Q: The target is a TfoX/Sxy family protein from an Actinomycetes bacterium: MTDEPEAYRRLVEALLASDPAVSEAQMMGMPSLKLGSKMFGGLTGGHLVLRIGRGRAGELIESGRAKPFDPSGRDRPMKDWAMFPEPDDDWLALAEEAKGQTL

The starting binder is a nanobody: QVQLVESGGGLVQPGGRLRLSCAASGFTGDILLTQWYRQSPGTERELVAAINLDDDEIDYGDSVKGRFTISRDNAKTTVYLEMNSLKPEDTATYYCSAFYDFAFYWGRGTQVTVSS

The predicted pose of the binder on its target:
């Protein structure tokens, strides 16, 4: 069962505290994380999604740590993104990795 | 306030061509995905073409492959659908959709009619 997780709020607070270029856009309960104007992550349906690069996304998906992110629902996932349906202690580290690739 | 405006629709004979435009305004960040859908009365919406604006990966519906081409301008604020070899079954309202900030936004549509 997936809620809007405390793990997401913790990672957002850590990112906002450590990097003034990070912002959160919050529209109708669908938060996103931006570096400047570039979106690198957020929360949809209680699941963390991250723009983490296709090499890394592929590794995470292949190992079972992540699932494909397919916002259209037509089996055409966005290759640079990965979805993390379950809260995990490593969400902040993954989000930092995604932020680093957005430079 | 975000807005998508389609243009370029009209009446054309079979075998003809049209170019549709989808102009985006009011978006304060990156649009990640733009799609063209179409719908005829009494049918479900059908994917026509999509472009992932992160990496320019393109996908087409099976019924239009080889005849339609999606493209975008350098600023990624306008997306185009070039439709060649048009058939009567291409008659539909064509809608532009953009994925932005984890939500889909839709235009009001433009009519394409292919008739003798």
């Amino acid at each position: 069962m997936t809620d809007e997780p405390e793990a997401y709020r913790r990672l957002v607070e850590a990112l906002l505290a450590s990097d003034p270029a990070v912002s959160e856009a919050q529209m109708m309960g669908m938060p996103s994380l931006k570096l400047g104007s570039k979106m690198f992550g957020g929360l949809t349906g209680g699941h963390l999604v991250l723009r983490i690069g296709r090499g890394r996304a592929g590794e995470l998906i292949e190992s079972g740590r992540a699932k494909p992110f397919d916002p259209s629902g037509r089996d055409r996932p966005m290759k640079d993104w990965a979805m993390f349906p379950e809260p995990d202690d490593d969400w902040l580290a993954l989000a930092e990795e995604a932020k680093g690739q957005t430079l | 306030q975000v807005q998508l405006v389609e243009s370029g629709g009209g009446l054309v004979q079979p075998g003809g061509r049209l170019r549709l435009s989808c102009a985006a305004s009011g978006f304060t960040g990156d649009i990640l995905l733009t799609q063209w859908y179409r719908q005829s009365p009494g049918t479900e919406r059908e994917l026509v073409a999509a472009i992932n604006l992160d990496d320019d990966e393109i996908d087409y519906g099976d019924s239009v492959k080889g005849r339609f081409t999606i493209s975008r301008d350098n600023a990624k604020t306008t997306v185009y659908l070039e439709m060649n070899s048009l058939k009567p079954e291409d008659t539909a309202t064509y809608y532009c959709s953009a994925f932005y900030d984890f939500a889909f936004y839709w235009g009001r549509g433009t009519q394409v009619t292919v008739s003798s």

Where do they meet?

A: The structures and outcomes here are all computed predictions, untested by experiment. Numbering runs sequentially along each chain, without an antibody scheme.

The binder's CDR3 loop sets Phe102 in a largely hydrophobic pocket that includes target Met39, Val49, Phe69 and Trp81. Nearby, binder Asp30 in CDR1 and Asp54, Asp55, Glu57 and Asp59 in CDR2 form salt bridges with target Lys38, Arg51, Arg54, Lys79 and Arg76, respectively. Each variant is compared with the reference, the best design up to that point.

Q: Binder Asp101 hydrogen-bonds to target Ser32 and pairs with Lys34. Gain, loss or no change from Asp101Glu?

A: Essentially no change is predicted, so the starting design remains the reference. Glutamate keeps the salt bridge and trades target Ser32 for Met39, apparently an even exchange.

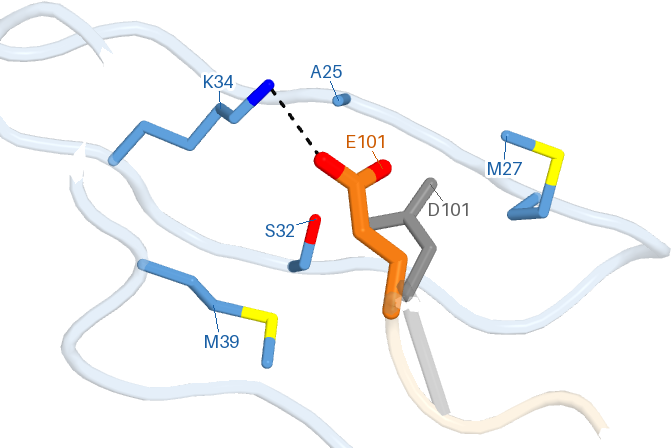
Asp101Glu, with the old side chain gray, the new one orange, and target residues including Ser32, Lys34 and Met39 blue. These views use one predicted model apiece and draw its polar contacts as dashes; the text goes by what most predictions agree on, which may be fewer bonds.

Q: In CDR3, Phe104 rests against target Pro71 and Ser72. Would Phe104Trp help or hurt the interaction?

A: It is predicted to help, and this variant becomes the reference. Tryptophan stays on Pro71, while binder Leu33 and Asp54 reach target Met78 and binder Gln35 hydrogen-bonds to target Arg74. The larger ring may seat the nanobody better against this target loop.

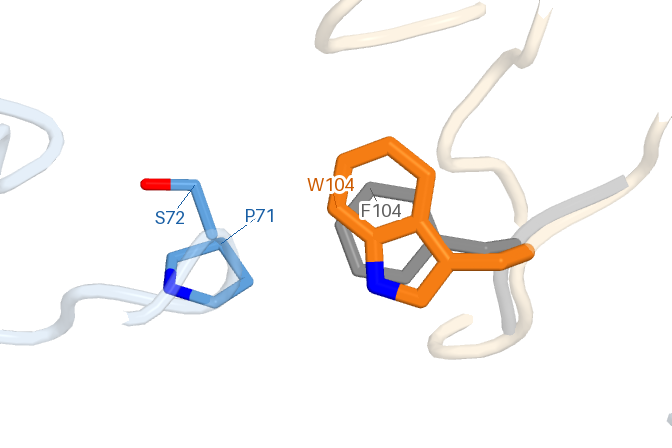
Phe104Trp beside target Pro71 and Ser72.

Q: Gly29 in CDR1 only grazes target Ser37. How does Gly29Asp affect binding strength?

A: Predicted strength decreases. Aspartate contacts target Lys38 and hydrogen-bonds to the Met39 backbone, but binder Gln35 loses its bond to target Arg74. The loop may need glycine's conformational freedom.

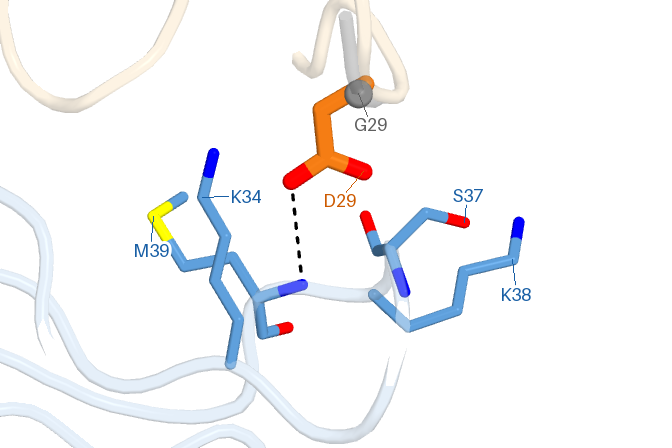
Gly29Asp near target Ser37, Lys38 and Met39.

Q: Its neighbor Asp30 has that salt bridge to target Lys38. Does Asp30Glu help or hurt?

A: It helps in the prediction and is carried forward. Glutamate pairs with both target Lys38 and Arg51 and hydrogen-bonds to the Met39 backbone. One extra methylene probably lets the same charge reach more partners.

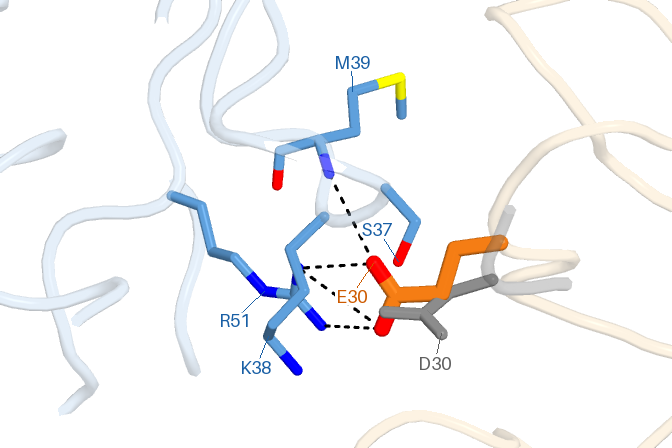
Asp30Glu with target Lys38, Met39 and Arg51.

Q: Leu33 in CDR1 lies against target Pro71 and Met78. Is Leu33Phe expected to increase affinity?

A: No, a decrease is expected. The ring meets target Ser72 instead of those two nonpolar partners, suggesting that it fits poorly into leucine's space.

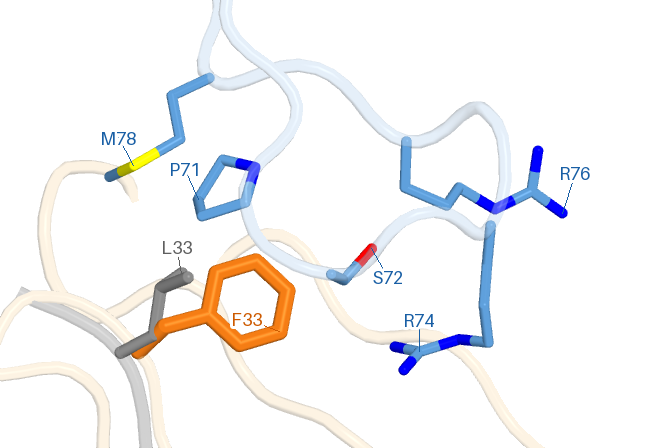
Leu33Phe near target Pro71, Ser72 and Met78.

Q: Suppose Leu33Phe comes with Phe102Leu, replacing the binder's ring in the hydrophobic pocket. Gain, loss or no change?

A: A predicted loss. Phe33 touches target Met78, while Leu102 stays in the pocket but loses target Met30, Ser32, Gly41 and Trp81. It may underfill the space, though its share is unclear because Leu33Phe is unfavorable alone.

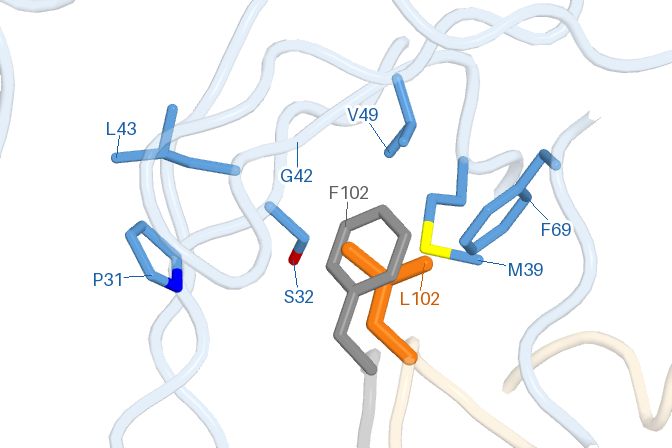
Phe102Leu among target Met39, Gly42, Val49 and Phe69.

Q: Asp54 in CDR2 pairs with target Arg51, close to the like-charged target Asp80. Would Asp54Pro help or hurt?

A: It is predicted to hurt badly. Proline touches Asp80 but cannot form the salt bridge, and binder Glu30 loses its pairing with target Lys38. The missing charge and constrained backbone probably outweigh any relief from repulsion.

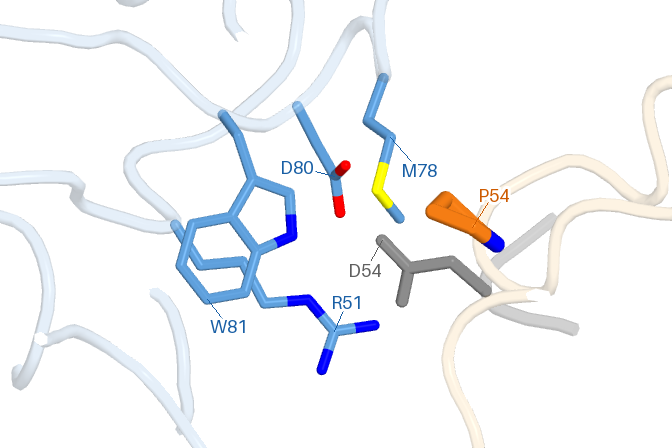
Asp54Pro beside target Arg51, Asp80 and Trp81.

Q: Binder Glu30 bridges target Lys38 and Arg51. What is the impact of Glu30Lys?

A: Computed binding strength falls sharply. Lysine finds no lasting contact, most likely because the two positive target residues now repel it.

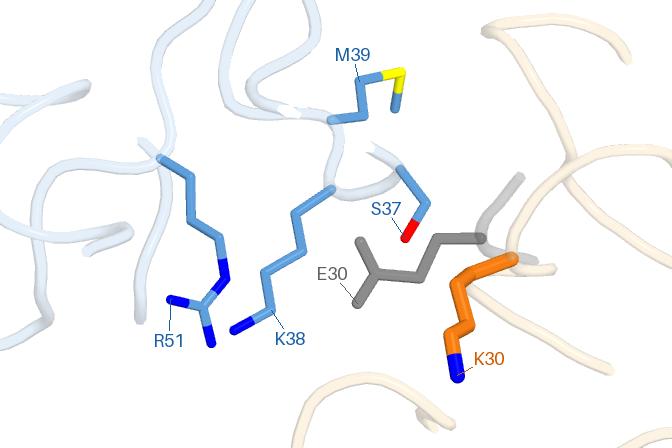
Glu30Lys with target Lys38, Met39 and Arg51.

Q: In CDR3, Phe102 occupies the pocket and Ala103 lightly brushes target Met28 and Met30. Does Phe102Val with Ala103Asn help or hurt?

A: The pair greatly hurts predicted binding. The binder cannot be placed reliably, so its contacts are unknown. Valine may leave a cavity, and asparagine may suit the methionines poorly, but the effects cannot be separated.

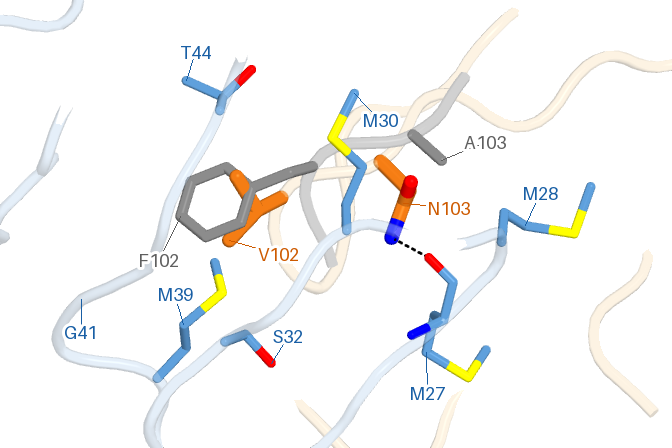
Phe102Val and Ala103Asn with target Met28, Met30 and Met39.

Q: Binder Trp104 lies on target Pro71 and hydrogen-bonds to its backbone. Is Trp104Met expected to increase affinity?

A: No, a large decrease is expected. Methionine touches target Pro71 and Ser72, but the hydrogen bond is gone. Target Arg74 also loses binder Gln35 and Leu47 and ends up near the like-charged binder Arg45. A broad ring seems important for holding this side in position.

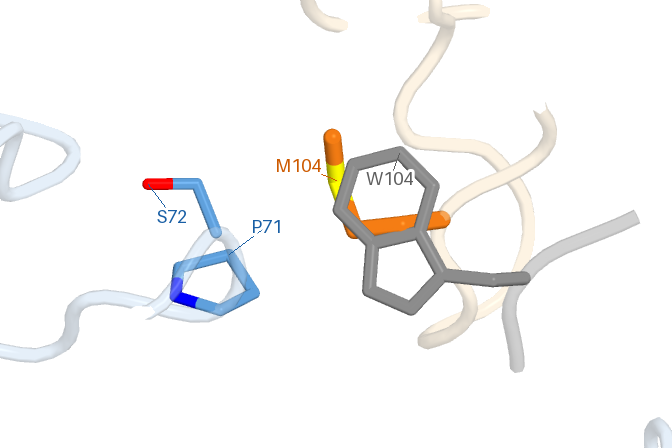
Trp104Met against target Pro71 and Ser72.

Q: Back to binder Ala103, at the fringe of target Met28 and Met30. Gain, loss or no change from Ala103Pro?

A: A large predicted loss, with no dependable binding arrangement to inspect. Proline restricts the backbone and removes its amide hydrogen, which could distort CDR3 right beside Phe102.

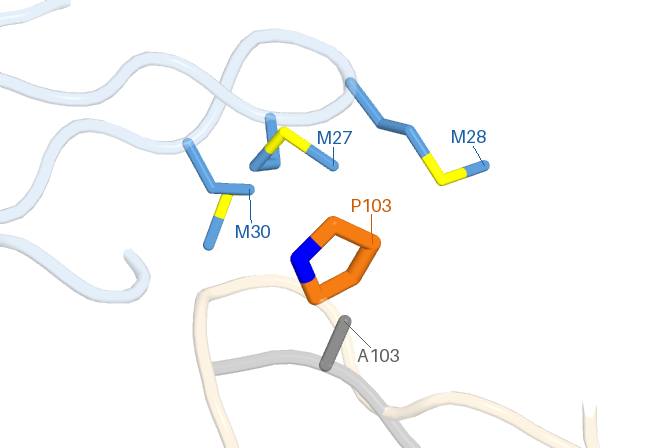
Ala103Pro with target Met27, Met28 and Met30.

Q: The reference still has Asp54 paired with target Arg51. Would Asp54Glu help or hurt?

A: It helps, according to the prediction, and joins the reference. Glutamate keeps the salt bridge and adds a hydrogen bond to target Trp81, although target Asp80 remains close. Unlike proline, it preserves the charge, and its length probably lets it serve both partners.

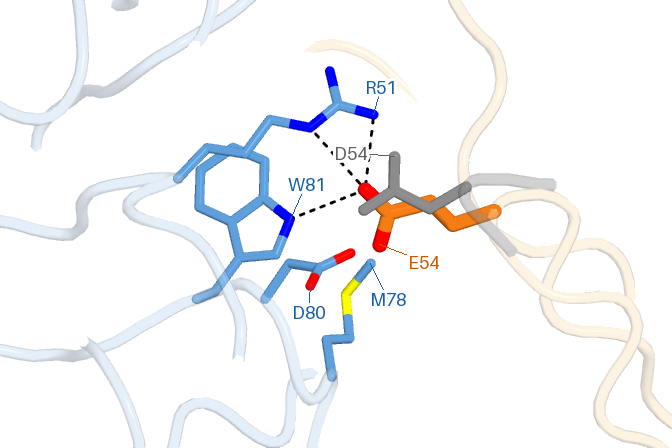
Asp54Glu beside target Arg51, Asp80 and Trp81.

Q: Binder Asp101 now touches target Met27 and pairs with Lys34, while binder Ala103 meets target Met28. What do Asp101Leu and Ala103Val together do to binding strength?

A: Modelled strength increases, and both are kept. Leu101 gives up the salt bridge and lies against target Ala25 and Met27, while Val103 contacts target Met27 and Met28. Covering this nonpolar strand plausibly repays the lost charge pair, though neither change can be credited alone.

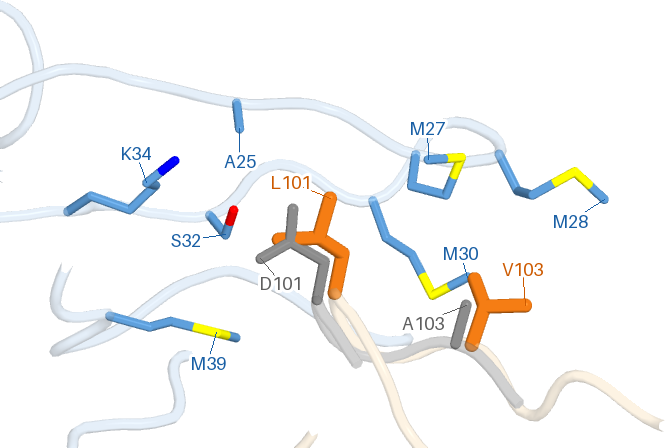
Asp101Leu and Ala103Val near target Ala25, Met27, Met28 and Lys34.

Q: The pocket around binder Phe102 also includes target Gly41 and Gly42. Does Phe102Tyr help or hurt?

A: It hurts predicted binding. Tyrosine keeps most pocket contacts, adds target Thr44 and hydrogen-bonds to the backbone of both glycines, so the contacts do not explain the result. Stripping water from its hydroxyl may cost more than those bonds return.

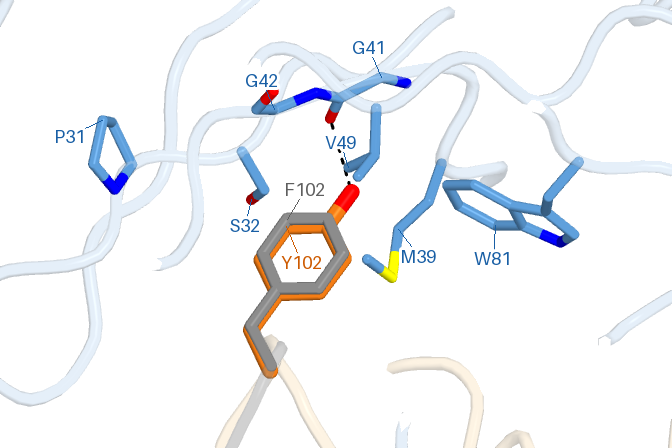
Phe102Tyr among target Met39, Gly41, Gly42 and Trp81.

Q: In CDR1, Glu30 holds target Lys38 and Arg51, and Leu32 sits against target Met78 and Trp81. Is Glu30Trp with Leu32Tyr expected to increase affinity?

A: No, a steep decrease is expected, and the binder's placement becomes uncertain. Losing the acid is a plausible cause, as with Glu30Lys, but either bulky ring could also crowd the interface.

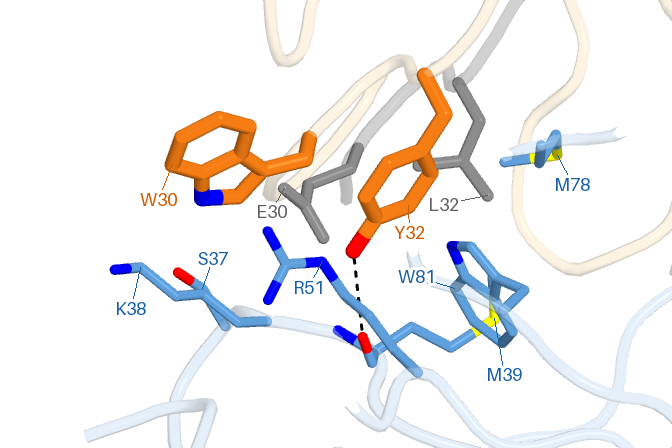
Glu30Trp and Leu32Tyr with target Lys38, Arg51, Met78 and Trp81.

Q: Tyr105 in CDR3 leans on target Met27. Gain, loss or no change from Tyr105Phe?

A: A predicted gain, making this the reference. Phenylalanine keeps the contact, and binder Tyr100 now reaches Met27 too. Removing the hydroxyl may let the loop settle better on this nonpolar surface.

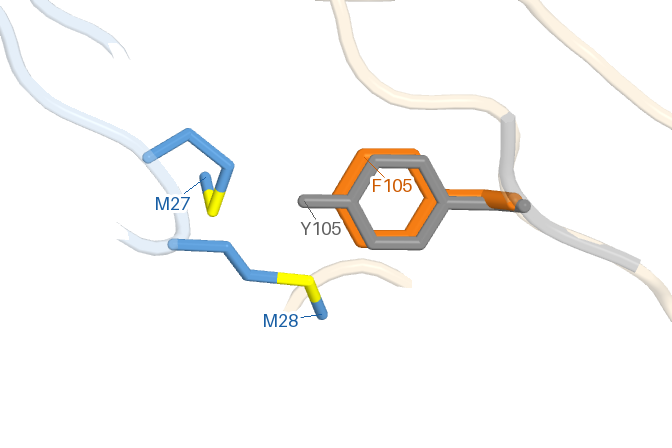
Tyr105Phe beside target Met27 and Met28.

Q: With Phe105 now on target Met27, would Phe105Leu help or hurt?

A: Neither, really, in the prediction, so phenylalanine stays. Leucine also touches Met27, suggesting that nonpolar character matters more here than an aromatic ring.

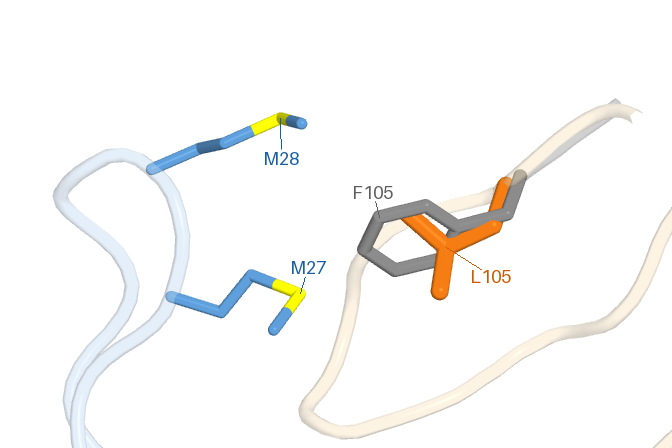
Phe105Leu beside target Met27 and Met28.

Q: Binder Tyr100 shares that contact with target Met27. How does Tyr100Lys affect binding strength?

A: Predicted strength decreases. Lysine makes no stable target contact, probably because its charged tip prefers water to methionine.

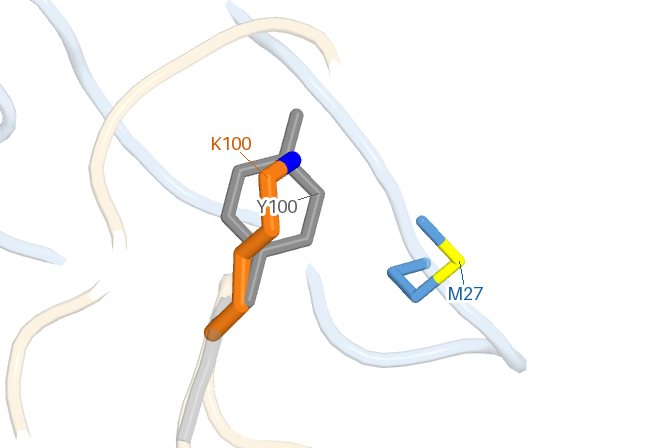
Tyr100Lys with target Met27.

Q: Which design comes out best overall?

A: The one carrying Asp30Glu, Asp54Glu, Asp101Leu, Ala103Val, Phe104Trp and Tyr105Phe. It is predicted to bind far better than the starting design, with a confidently modelled interface.

Its sequence is: QVQLVESGGGLVQPGGRLRLSCAASGFTGEILLTQWYRQSPGTERELVAAINLEDDEIDYGDSVKGRFTISRDNAKTTVYLEMNSLKPEDTATYYCSAFYLFVWFWGRGTQVTVSS

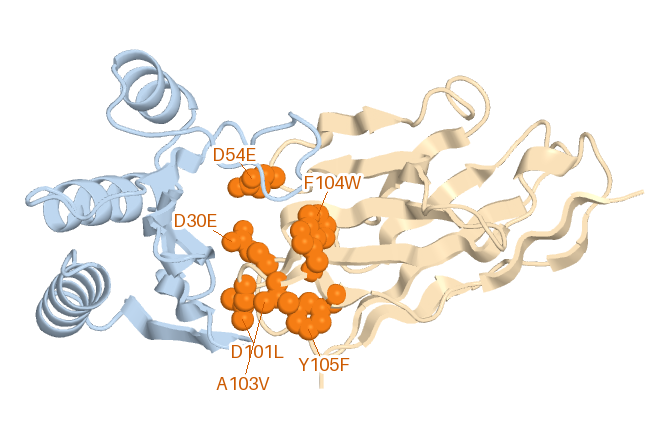
The whole final complex, with the target pale blue, the binder pale orange and side chains that differ from the start as orange spheres.

Q: What does this target want from a binder?

A: The predictions favor a hydrophobic CDR3 supported by acidic CDR1 and CDR2 loops. At the center, binder Phe102 fills the pocket around target Met39, Val49, Phe69 and Trp81, while binder Trp104 offers target Pro71 both a broad ring and a hydrogen bond. The target strand around Met27 and Met28 suits nonpolar contacts from binder Tyr100, the Leu101 and Val103 pair, and phenylalanine or leucine at 105.

At binder positions 30 and 54, glutamate is favored over aspartate, with both reaching target Arg51 and Glu30 also holding target Lys38. Binder Leu32 and Leu33 cover target Met78. The binder's acids at 55, 57 and 59 meet further positive charges, and its Phe99 rests on target Phe69 and Pro71, although no variant tests those positions.

The predictions argue against removing or reversing the charge at binder positions 30 and 54, and against proline at 54 or 103, aspartate at 29, phenylalanine at 33, lysine at 100 and methionine at 104. Every variant replacing Phe102 also fares worse, even the one that adds hydrogen bonds in the pocket.